# A nanobody on the helical face of a nucleotidyltransferase domain

The starting design is a 113-residue nanobody that sits against a largely helical surface of its target, a polymerase beta nucleotidyltransferase domain-containing protein from unclassified Candidatus Dependentiae. Every structure and binding effect described here is computed rather than measured.

Target sequence: MHCSIKMETKMLKNIDEKTKKKIIDLISVILPEAQIYLFGSRARQDFRQSSDIDIALNTGEMIDFGIMLEIKDVLNATNIPQKIDVVDMNLISKEMRAEIEAEGILWKK

Starting nanobody: DVQLVESGGGLVQPGGSLRLSCAASESLPSSTVMAWYRQGPGEQRELVAVIISPDDIFYADSVKGRFTISRDNAKNMVYLLMSNLRPEDTAVYYCNRLGHKPWGQGTQVTVSS

Modelled complex:
């Protein structure tokens, strides 16, 4: 009991819930079928408050370039201070995809 | 299918103002995310403004402080108030639900002396 309570309070949120919800909601409006992963330093708990927010999307096939551009544009239009990077899991290297599958945090199924 | 019709475009001098209107053919849920886009000559269509709710509005950096998106759900209308217009704002302006196709005809805005 003593150790488990201390461990819970020591876990830092990798992103505040309002920001997470806004990112999920905006992506889901444009691309409702996409699985959404957080990856990179925030997923590894190896980040600073100023660290990028790294997002991976998976629809099972290549996402249309125009759709990816629209998603990037709308996220850049928000007042979220961190840089938000978005990648398509079906266009990245096998190594990067394996990293996301191993370390990524599923935000939306 | 809901049709969205843009209007209010025209020829205006630099520094001028215009208000664009977007009329929906039927009521849309108030939670529907609406956006304005524009496409200049030989350019790709770009996002201009997004309205999720009266308190949750976003703008492209190129128009921040000059453009204001608003929504009147009772009239099924979305507006774009454009102020301090510049020649680079010349484009066909389109409204749509965020991420939806097809596009309407748009409304031409031309900023020139």
């Amino acid at each position: 009991m003593h150790c488990s309570i201390k461990m819970e309070t020591k876990m830092l949120k990798n992103i505040d819930e309002k920001t997470k919800k806004k990112i999920i909601d905006l992506i889901s409006v444009i691309l409702p079928e996409a699985q959404i992963y957080l990856f990179g330093s925030r997923a590894r708990q190896d980040f600073r408050q100023s660290s990028d927010i790294d997002i991976a999307l998976n629809t099972g096939e290549m996402i249309d370039f125009g759709i990816m551009l629209e998603i990037k544009d709308v996220l850049n239009a928000t007042n979220i201070p961190q840089k938000i990077d978005v990648v398509d899991m079906n266009l990245i290297s096998k190594e990067m995809r394996a990293e996301i599958e191993a370390e990524g945090i599923l935000w939306k199924k | 299918d809901v049709q969205l019709v843009e209007s209010g475009g025209g020829l205006v001098q630099p520094g001028g103002s215009l208000r664009l209107s977007c009329a929906a053919s039927e009521s849309l849920p108030s939670s529907t995310v609406m956006a304005w886009y524009r496409q200049g000559p030989g350019e790709q269509r770009e996002l201009v403004a997004v309205i999720i709710s009266p308190d949750d509005i976003f703008y492209a950096d190129s128009v921040k402080g000059r453009f204001t998106i608003s929504r009147d759900n009772a009239k099924n209308m979305v507006y774009l108030l454009m102020s301090n217009l510049r020649p680079e704002d010349t484009a066909v302006y389109y409204c749509n639900r965020l991420g939806h196709k097809p596009w309407g005809q748009g409304t031409q805005v031309t900023v020139s002396s």

Numbering runs sequentially along each chain, with no antibody scheme. The nanobody's Val33 in CDR1, Val50 and Ile52 in CDR2, and Leu98 in CDR3 cover a hydrophobic patch formed by target Leu26, Val29, Ile30 and Val74. Also in CDR2, Asp56 forms a salt bridge with target Lys22, while Phe58 lies against that lysine and target Ala77 and Thr78. Target Glu70 hydrogen-bonds to framework Tyr37 and to the backbone of Gly99 in CDR3, and framework Leu47 rests on target Asp73 and Val74.

All substitutions are in the nanobody. Each mutant is built on and compared with the baseline, the best design so far.

## Asp56Tyr, Phe58Tyr and Tyr59Val

Together, Asp56Tyr, Phe58Tyr and Tyr59Val are predicted to impair binding. Tyrosine at 56 cannot supply the charge that pairs with target Lys22, whereas position 58 keeps its ring and binder Tyr59 only grazes target Ala77 to begin with. The lost salt bridge is a plausible cause, but the mutant cannot be placed reliably on the target.

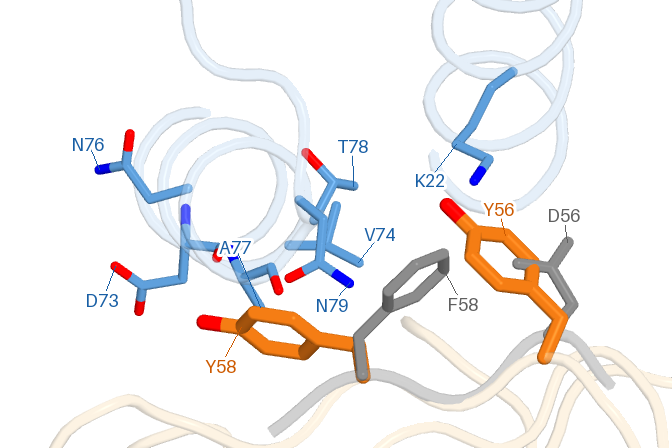
Phe58Tyr and Asp56Tyr are laid onto the baseline pose near target Lys22, Ala77 and Thr78, with old side chains gray, new ones orange and target residues blue. Here and below, any dashes link polar atoms that lie close in one sampled model; the text counts only contacts that most of the models share.

## Val33Gln and Asp56Asn

The mutant carrying Val33Gln and Asp56Asn comes out far behind in the prediction. Glutamine puts a polar amide where valine meets target Val29, and asparagine keeps the shape of aspartate but loses the charge facing target Lys22. Either could matter, and no dependable model of the new contacts emerges.

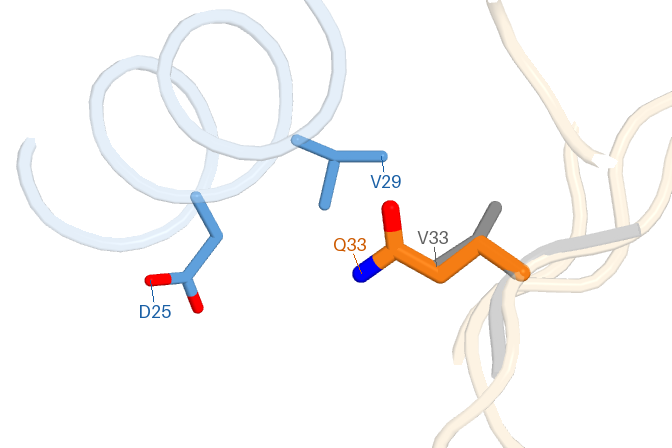
Val33Gln is shown with target Asp25 and Val29.

## Phe58Trp, Tyr59Leu and Gly99Asn

Combining Phe58Trp, Tyr59Leu and Gly99Asn is predicted to destabilize the complex severely. The mutant's placement is uncertain, so we have to reason from the baseline. Tryptophan may be too large for the site on target Ala77 and Thr78, and a side chain at 99 may disturb the backbone hydrogen bond to target Glu70.

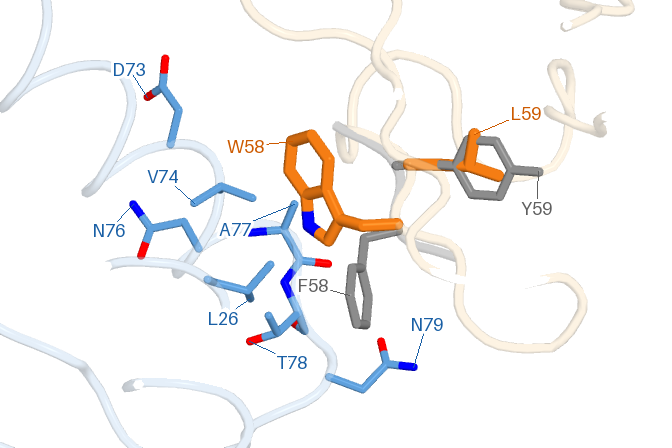
Phe58Trp and Tyr59Leu are overlaid on the baseline pose beside target Ala77, Thr78 and Asn79.

## Val50Trp, Tyr59Gln and Gly99Tyr

The set Val50Trp, Tyr59Gln and Gly99Tyr is predicted to be very harmful. Large aromatics replace the valine against target Val74 and the glycine whose backbone reaches target Glu70. Small residues let two surfaces approach closely, so crowding is a reasonable guess, although the new arrangement is unresolved.

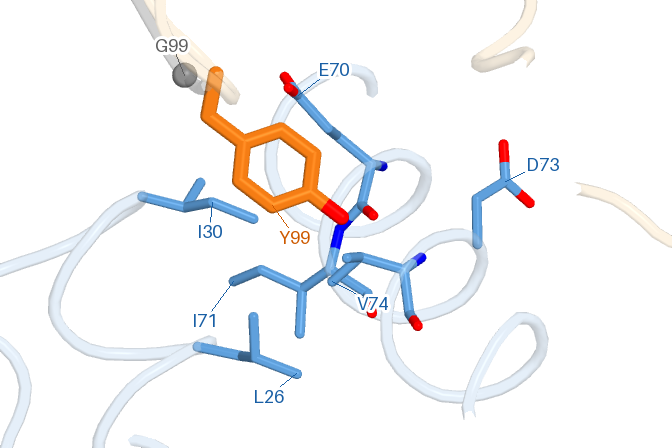
Gly99Tyr is superposed on the baseline pose near target Ile30, Glu70 and Val74.

## Phe58Leu and Leu98Glu

Phe58Leu with Leu98Glu is predicted to diminish binding sharply. In the baseline, binder Leu98 nestles among target Val29, Ile30 and Val74, where a carboxylate would shed water without finding a countercharge. Leucine at 58 also offers target Lys22 and Thr78 less surface than a ring. Both costs are inferred, since the mutant has no convincing docked position.

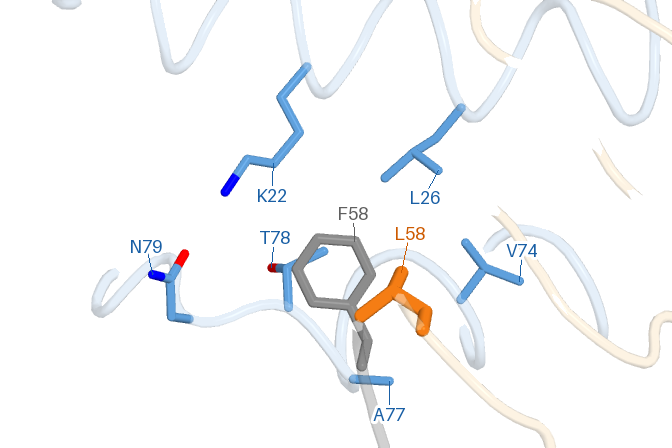
Phe58Leu appears beside target Lys22, Ala77 and Thr78.

## Val33Ile and Phe58Tyr

Val33Ile with Phe58Tyr is predicted to boost binding greatly, and this mutant becomes the baseline. Binder Ile33 stays on target Val29 with a slightly larger hydrocarbon side chain. Binder Tyr58 keeps the phenylalanine's contacts, adds a hydrogen bond to target Lys22 and reaches target Asn79. In the framework, Gln44 now meets target Leu69, and Leu47 gains a backbone hydrogen bond to target Asp73.

The whole nanobody seems to seat better, though the credit cannot be divided. Phe58Tyr also appears in the first mutant, so its presence alone does not ensure a gain.

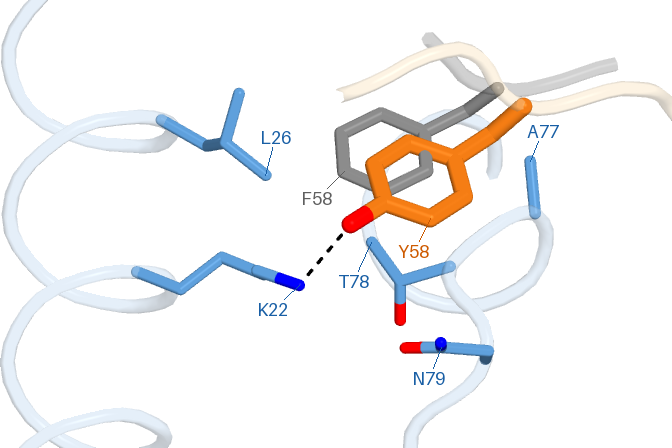
Phe58Tyr is shown with target Lys22, Ala77, Thr78 and Asn79.

## Leu98Arg and Gly99Val

Introducing Leu98Arg and Gly99Val leaves the design far behind the new baseline in the prediction. Arginine brings charge to the hydrophobic patch around target Val29 and Ile30, and branched valine restricts the backbone that bonds to target Glu70. Arginine could in principle pair with that glutamate, but no trustworthy pose supports the idea.

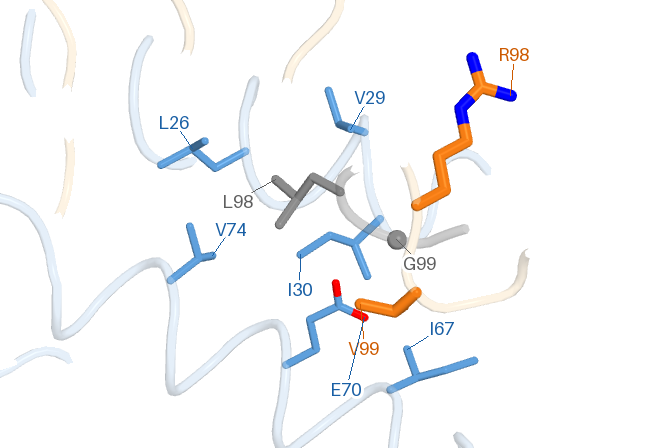
Leu98Arg and Gly99Val are laid onto the baseline pose near target Val29, Ile30, Glu70 and Val74.

## Thr32Ile, Tyr58Asp and Lys101Arg

Together, Thr32Ile, Tyr58Asp and Lys101Arg are predicted to improve binding, and all three pass into the baseline. Binder Asp58 trades the tyrosine's hydrogen bond to target Lys22 for a salt bridge, while still touching target Ala77 and Thr78. At 101 in CDR3, lysine only brushes target Asp64, whereas arginine forms a salt bridge with target Glu70.

Binder residue 32 makes no persistent contact before or after. Better charge pairing is therefore the likeliest explanation, though none of these substitutions is tested alone.

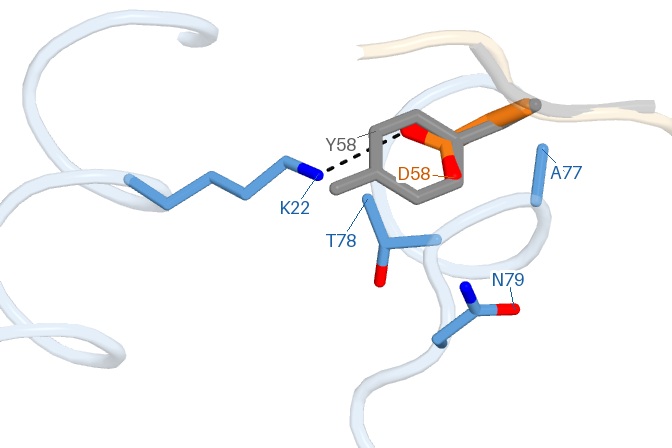
Tyr58Asp is drawn with target Lys22, Ala77 and Thr78.

## Asp56Glu, Asp58Thr and Gly99His

The combination of Asp56Glu, Asp58Thr and Gly99His is predicted to impair binding severely. Of the aspartates facing target Lys22, one becomes longer and the other neutral, while histidine adds bulk at the backbone contact with target Glu70. Both charged sites may suffer, but the modelled complex is too uncertain to say.

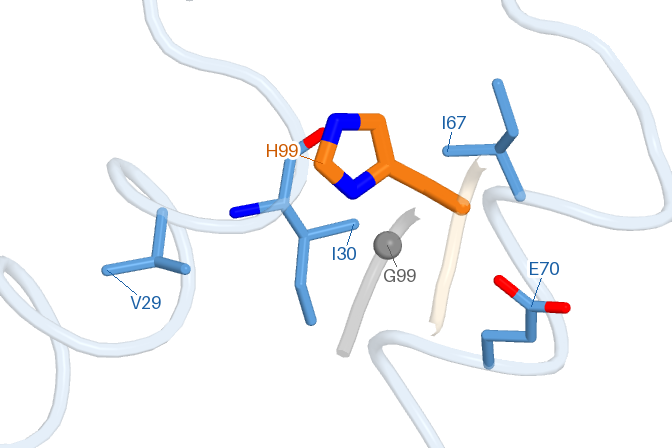
Gly99His appears with target Ile30, Ile67 and Glu70.

## Gly99Ala and Arg101Lys

Gly99Ala paired with Arg101Lys is predicted to be very harmful, conservative as both look. Even a methyl group may hinder the backbone's approach to target Glu70, and lysine keeps the positive charge but lacks the flat guanidinium that suits this carboxylate. With no reliable placement for the mutant, we can only infer that geometry here is exacting.

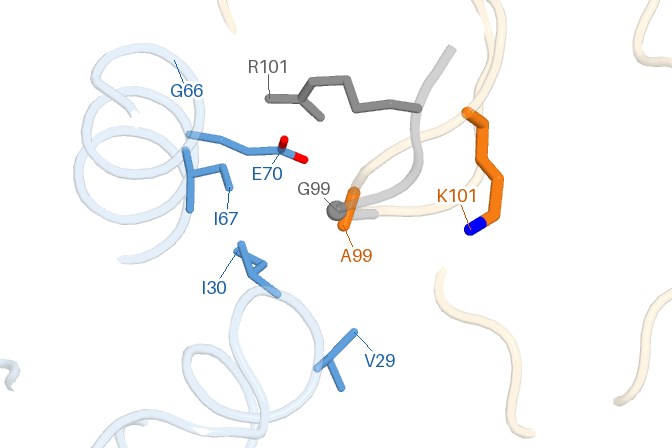
Gly99Ala and Arg101Lys are shown near target Gly66, Ile67 and Glu70.

## Ile52Ser and Asp56Ile

With Ile52Ser and Asp56Ile, the nanobody comes out far behind in the prediction. Small, polar serine is a poor replacement for the isoleucine covering target Leu26, and isoleucine at 56 cannot form a salt bridge with target Lys22. Each position probably loses the chemistry its partner needs, though the new contacts remain undefined.

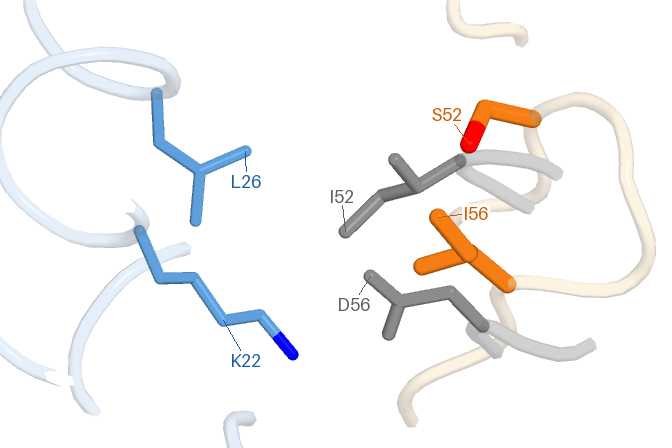
Asp56Ile and Ile52Ser are overlaid on the baseline pose beside target Lys22 and Leu26.

## Asp58Ile and Arg101Tyr

Asp58Ile and Arg101Tyr are together predicted to destabilize the complex greatly. Neither new side chain is charged, so these positions give up their salt bridges to target Lys22 and Glu70. The mutant finds no well-defined seat, which suggests that extra hydrophobic surface does not compensate.

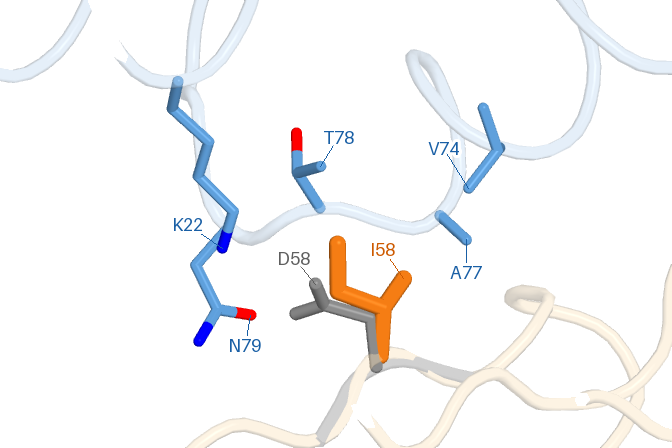
Asp58Ile is superposed on the baseline pose near target Lys22, Ala77 and Thr78.

## Asp56Arg, Asp58Tyr and Arg101Lys

Making Asp56Arg, Asp58Tyr and Arg101Lys is predicted to diminish binding sharply. The nanobody adopts a different pose: its Arg56 pairs with target Glu70 instead of Lys22, its Tyr58 moves onto target Asp25 and Leu26, and its Lys101 has no lasting partner. Charge reversal beside target Lys22 may drive the shift. A new salt bridge can evidently accompany a much poorer predicted interface.

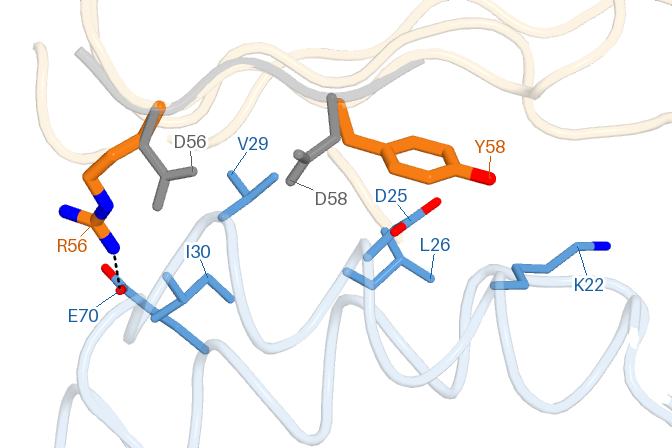
Asp58Tyr and Asp56Arg are shown with target Lys22, Asp25, Leu26 and Glu70, with the baseline laid onto the mutant's pose.

## Ile52Phe, Tyr59Leu and Leu98Tyr

The mutant with Ile52Phe, Tyr59Leu and Leu98Tyr falls far behind in the prediction. Rigid rings replace the aliphatic side chains that fit against target Leu26, Val29, Ile30 and Val74, while position 59 has little contact to lose. The patch may select for shape as well as hydrophobicity, although no credible pose is available to show a clash.

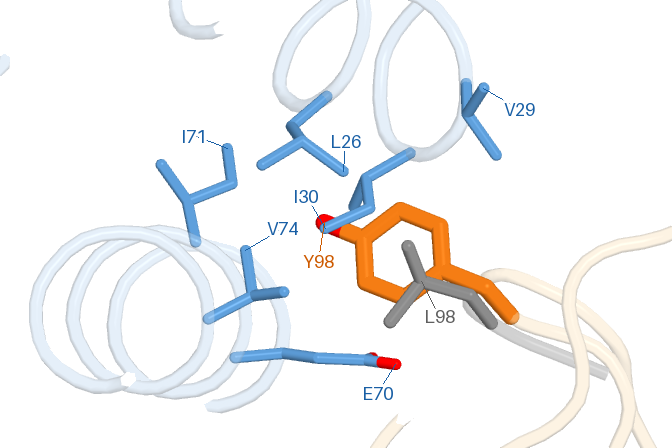
Leu98Tyr is laid onto the baseline pose among target Val29, Ile30, Glu70 and Val74.

## Asp58Ser, Gly99Asn and Arg101Lys

Taken together, Asp58Ser, Gly99Asn and Arg101Lys are predicted to be highly harmful. Serine removes a charge facing target Lys22, and the other substitutions alter the CDR3 residues that bond to target Glu70. The mutant's orientation is unresolved, so the loss cannot be assigned to either site.

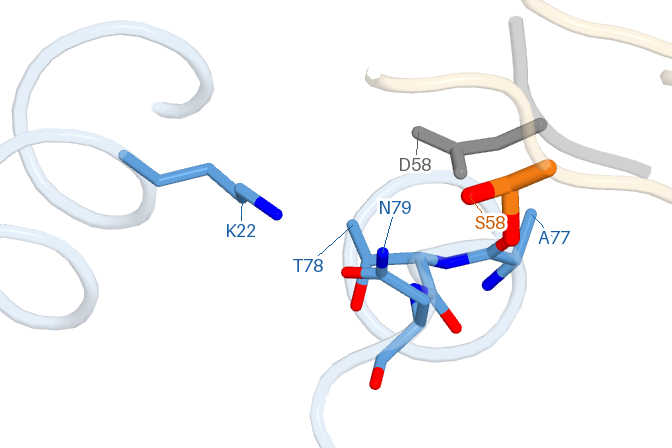
Asp58Ser is drawn beside target Lys22, Ala77 and Thr78.

## Val50Ile and Asp56Trp

Val50Ile with Asp56Trp is predicted to impair binding greatly. In this baseline, binder Val50 only skims target Val74, so isoleucine looks like a modest change. Suspicion falls more on tryptophan, which replaces a partner of target Lys22 with a bulky neutral ring, but there is no dependable structure to confirm it.

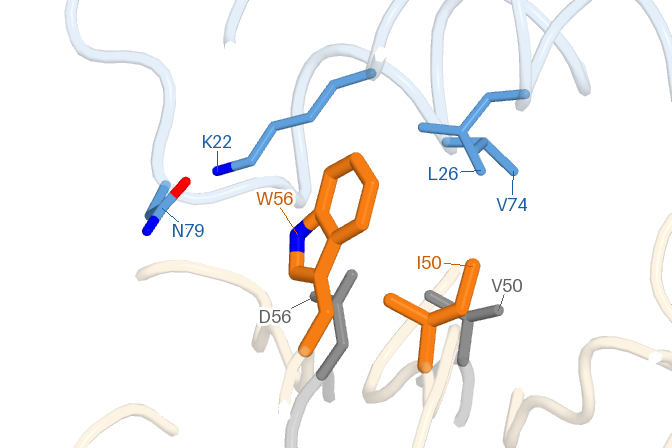
Asp56Trp and Val50Ile appear with target Lys22, Leu26 and Val74.

## Ile52Lys, Asp58Tyr and Arg101Lys

Combining Ile52Lys, Asp58Tyr and Arg101Lys is predicted to destabilize the complex severely. The nanobody sits differently, with its Lys52 off target Leu26 and just grazing target Val29, Ile30 and Pro32. Its Tyr58 lies on target Asp25 and Leu26, and its Lys101 scarcely reaches target Asp73. Putting charge on the hydrophobic patch while losing the salt bridges from 58 and 101 plausibly explains the move.

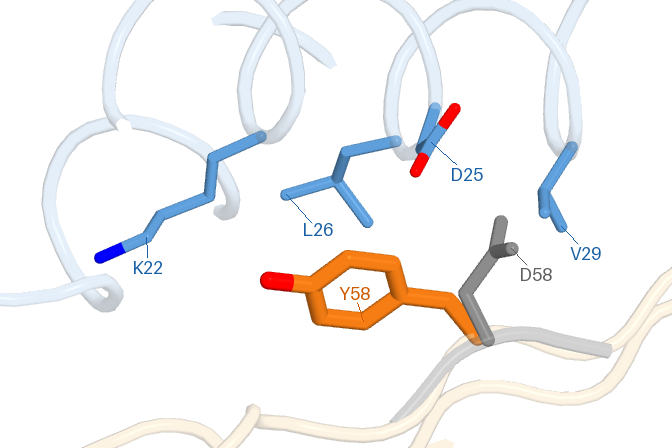
Asp58Tyr is shown near target Lys22, Asp25 and Leu26, with the baseline laid onto the mutant's pose.

## The best design and what the target wants

The best of the series carries Thr32Ile, Val33Ile, Phe58Asp (by way of tyrosine) and Lys101Arg. It comes out far ahead of the start in the prediction, and its interface is modelled with confidence.

Final nanobody: DVQLVESGGGLVQPGGSLRLSCAASESLPSSIIMAWYRQGPGEQRELVAVIISPDDIDYADSVKGRFTISRDNAKNMVYLLMSNLRPEDTAVYYCNRLGHRPWGQGTQVTVSS

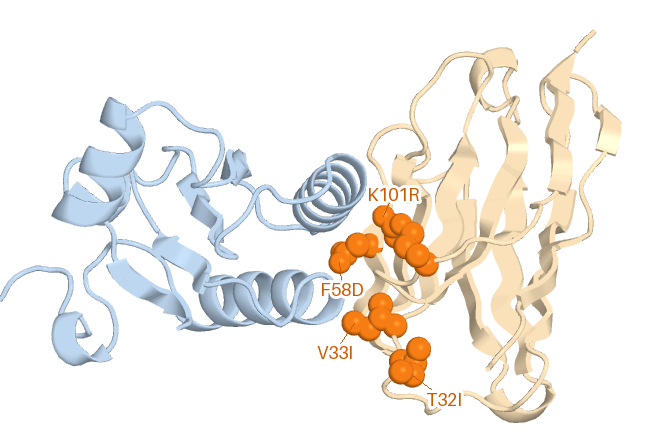
The whole final complex shows the target in pale blue and the nanobody in pale orange, with the side chains that differ from the start as orange spheres.

The predictions favor a binder that covers the hydrophobic patch with aliphatic side chains and pairs the charges beside it. Because every mutant combines substitutions, the preferences at single positions are inferences. Binder Ile33, Ile52 and Leu98 suit the patch of target Leu26, Val29, Ile30 and Val74, while framework Tyr37, Gln44 and Leu47 support the interface along the helix bearing target Glu70.

Target Lys22 is best served by aspartates at binder positions 56 and 58, with tyrosine a workable alternative at 58 in some combinations. Target Glu70 favors arginine at binder position 101, alongside a glycine at 99 that lets the backbone come close.

The changes to avoid are charged or aromatic residues at binder positions 52 and 98, polar replacements at 33 and 52, and great bulk at 50. Even conservative swaps deserve caution, since every mutant that replaces the binder's Asp56, Gly99 or Arg101 comes out behind in the prediction.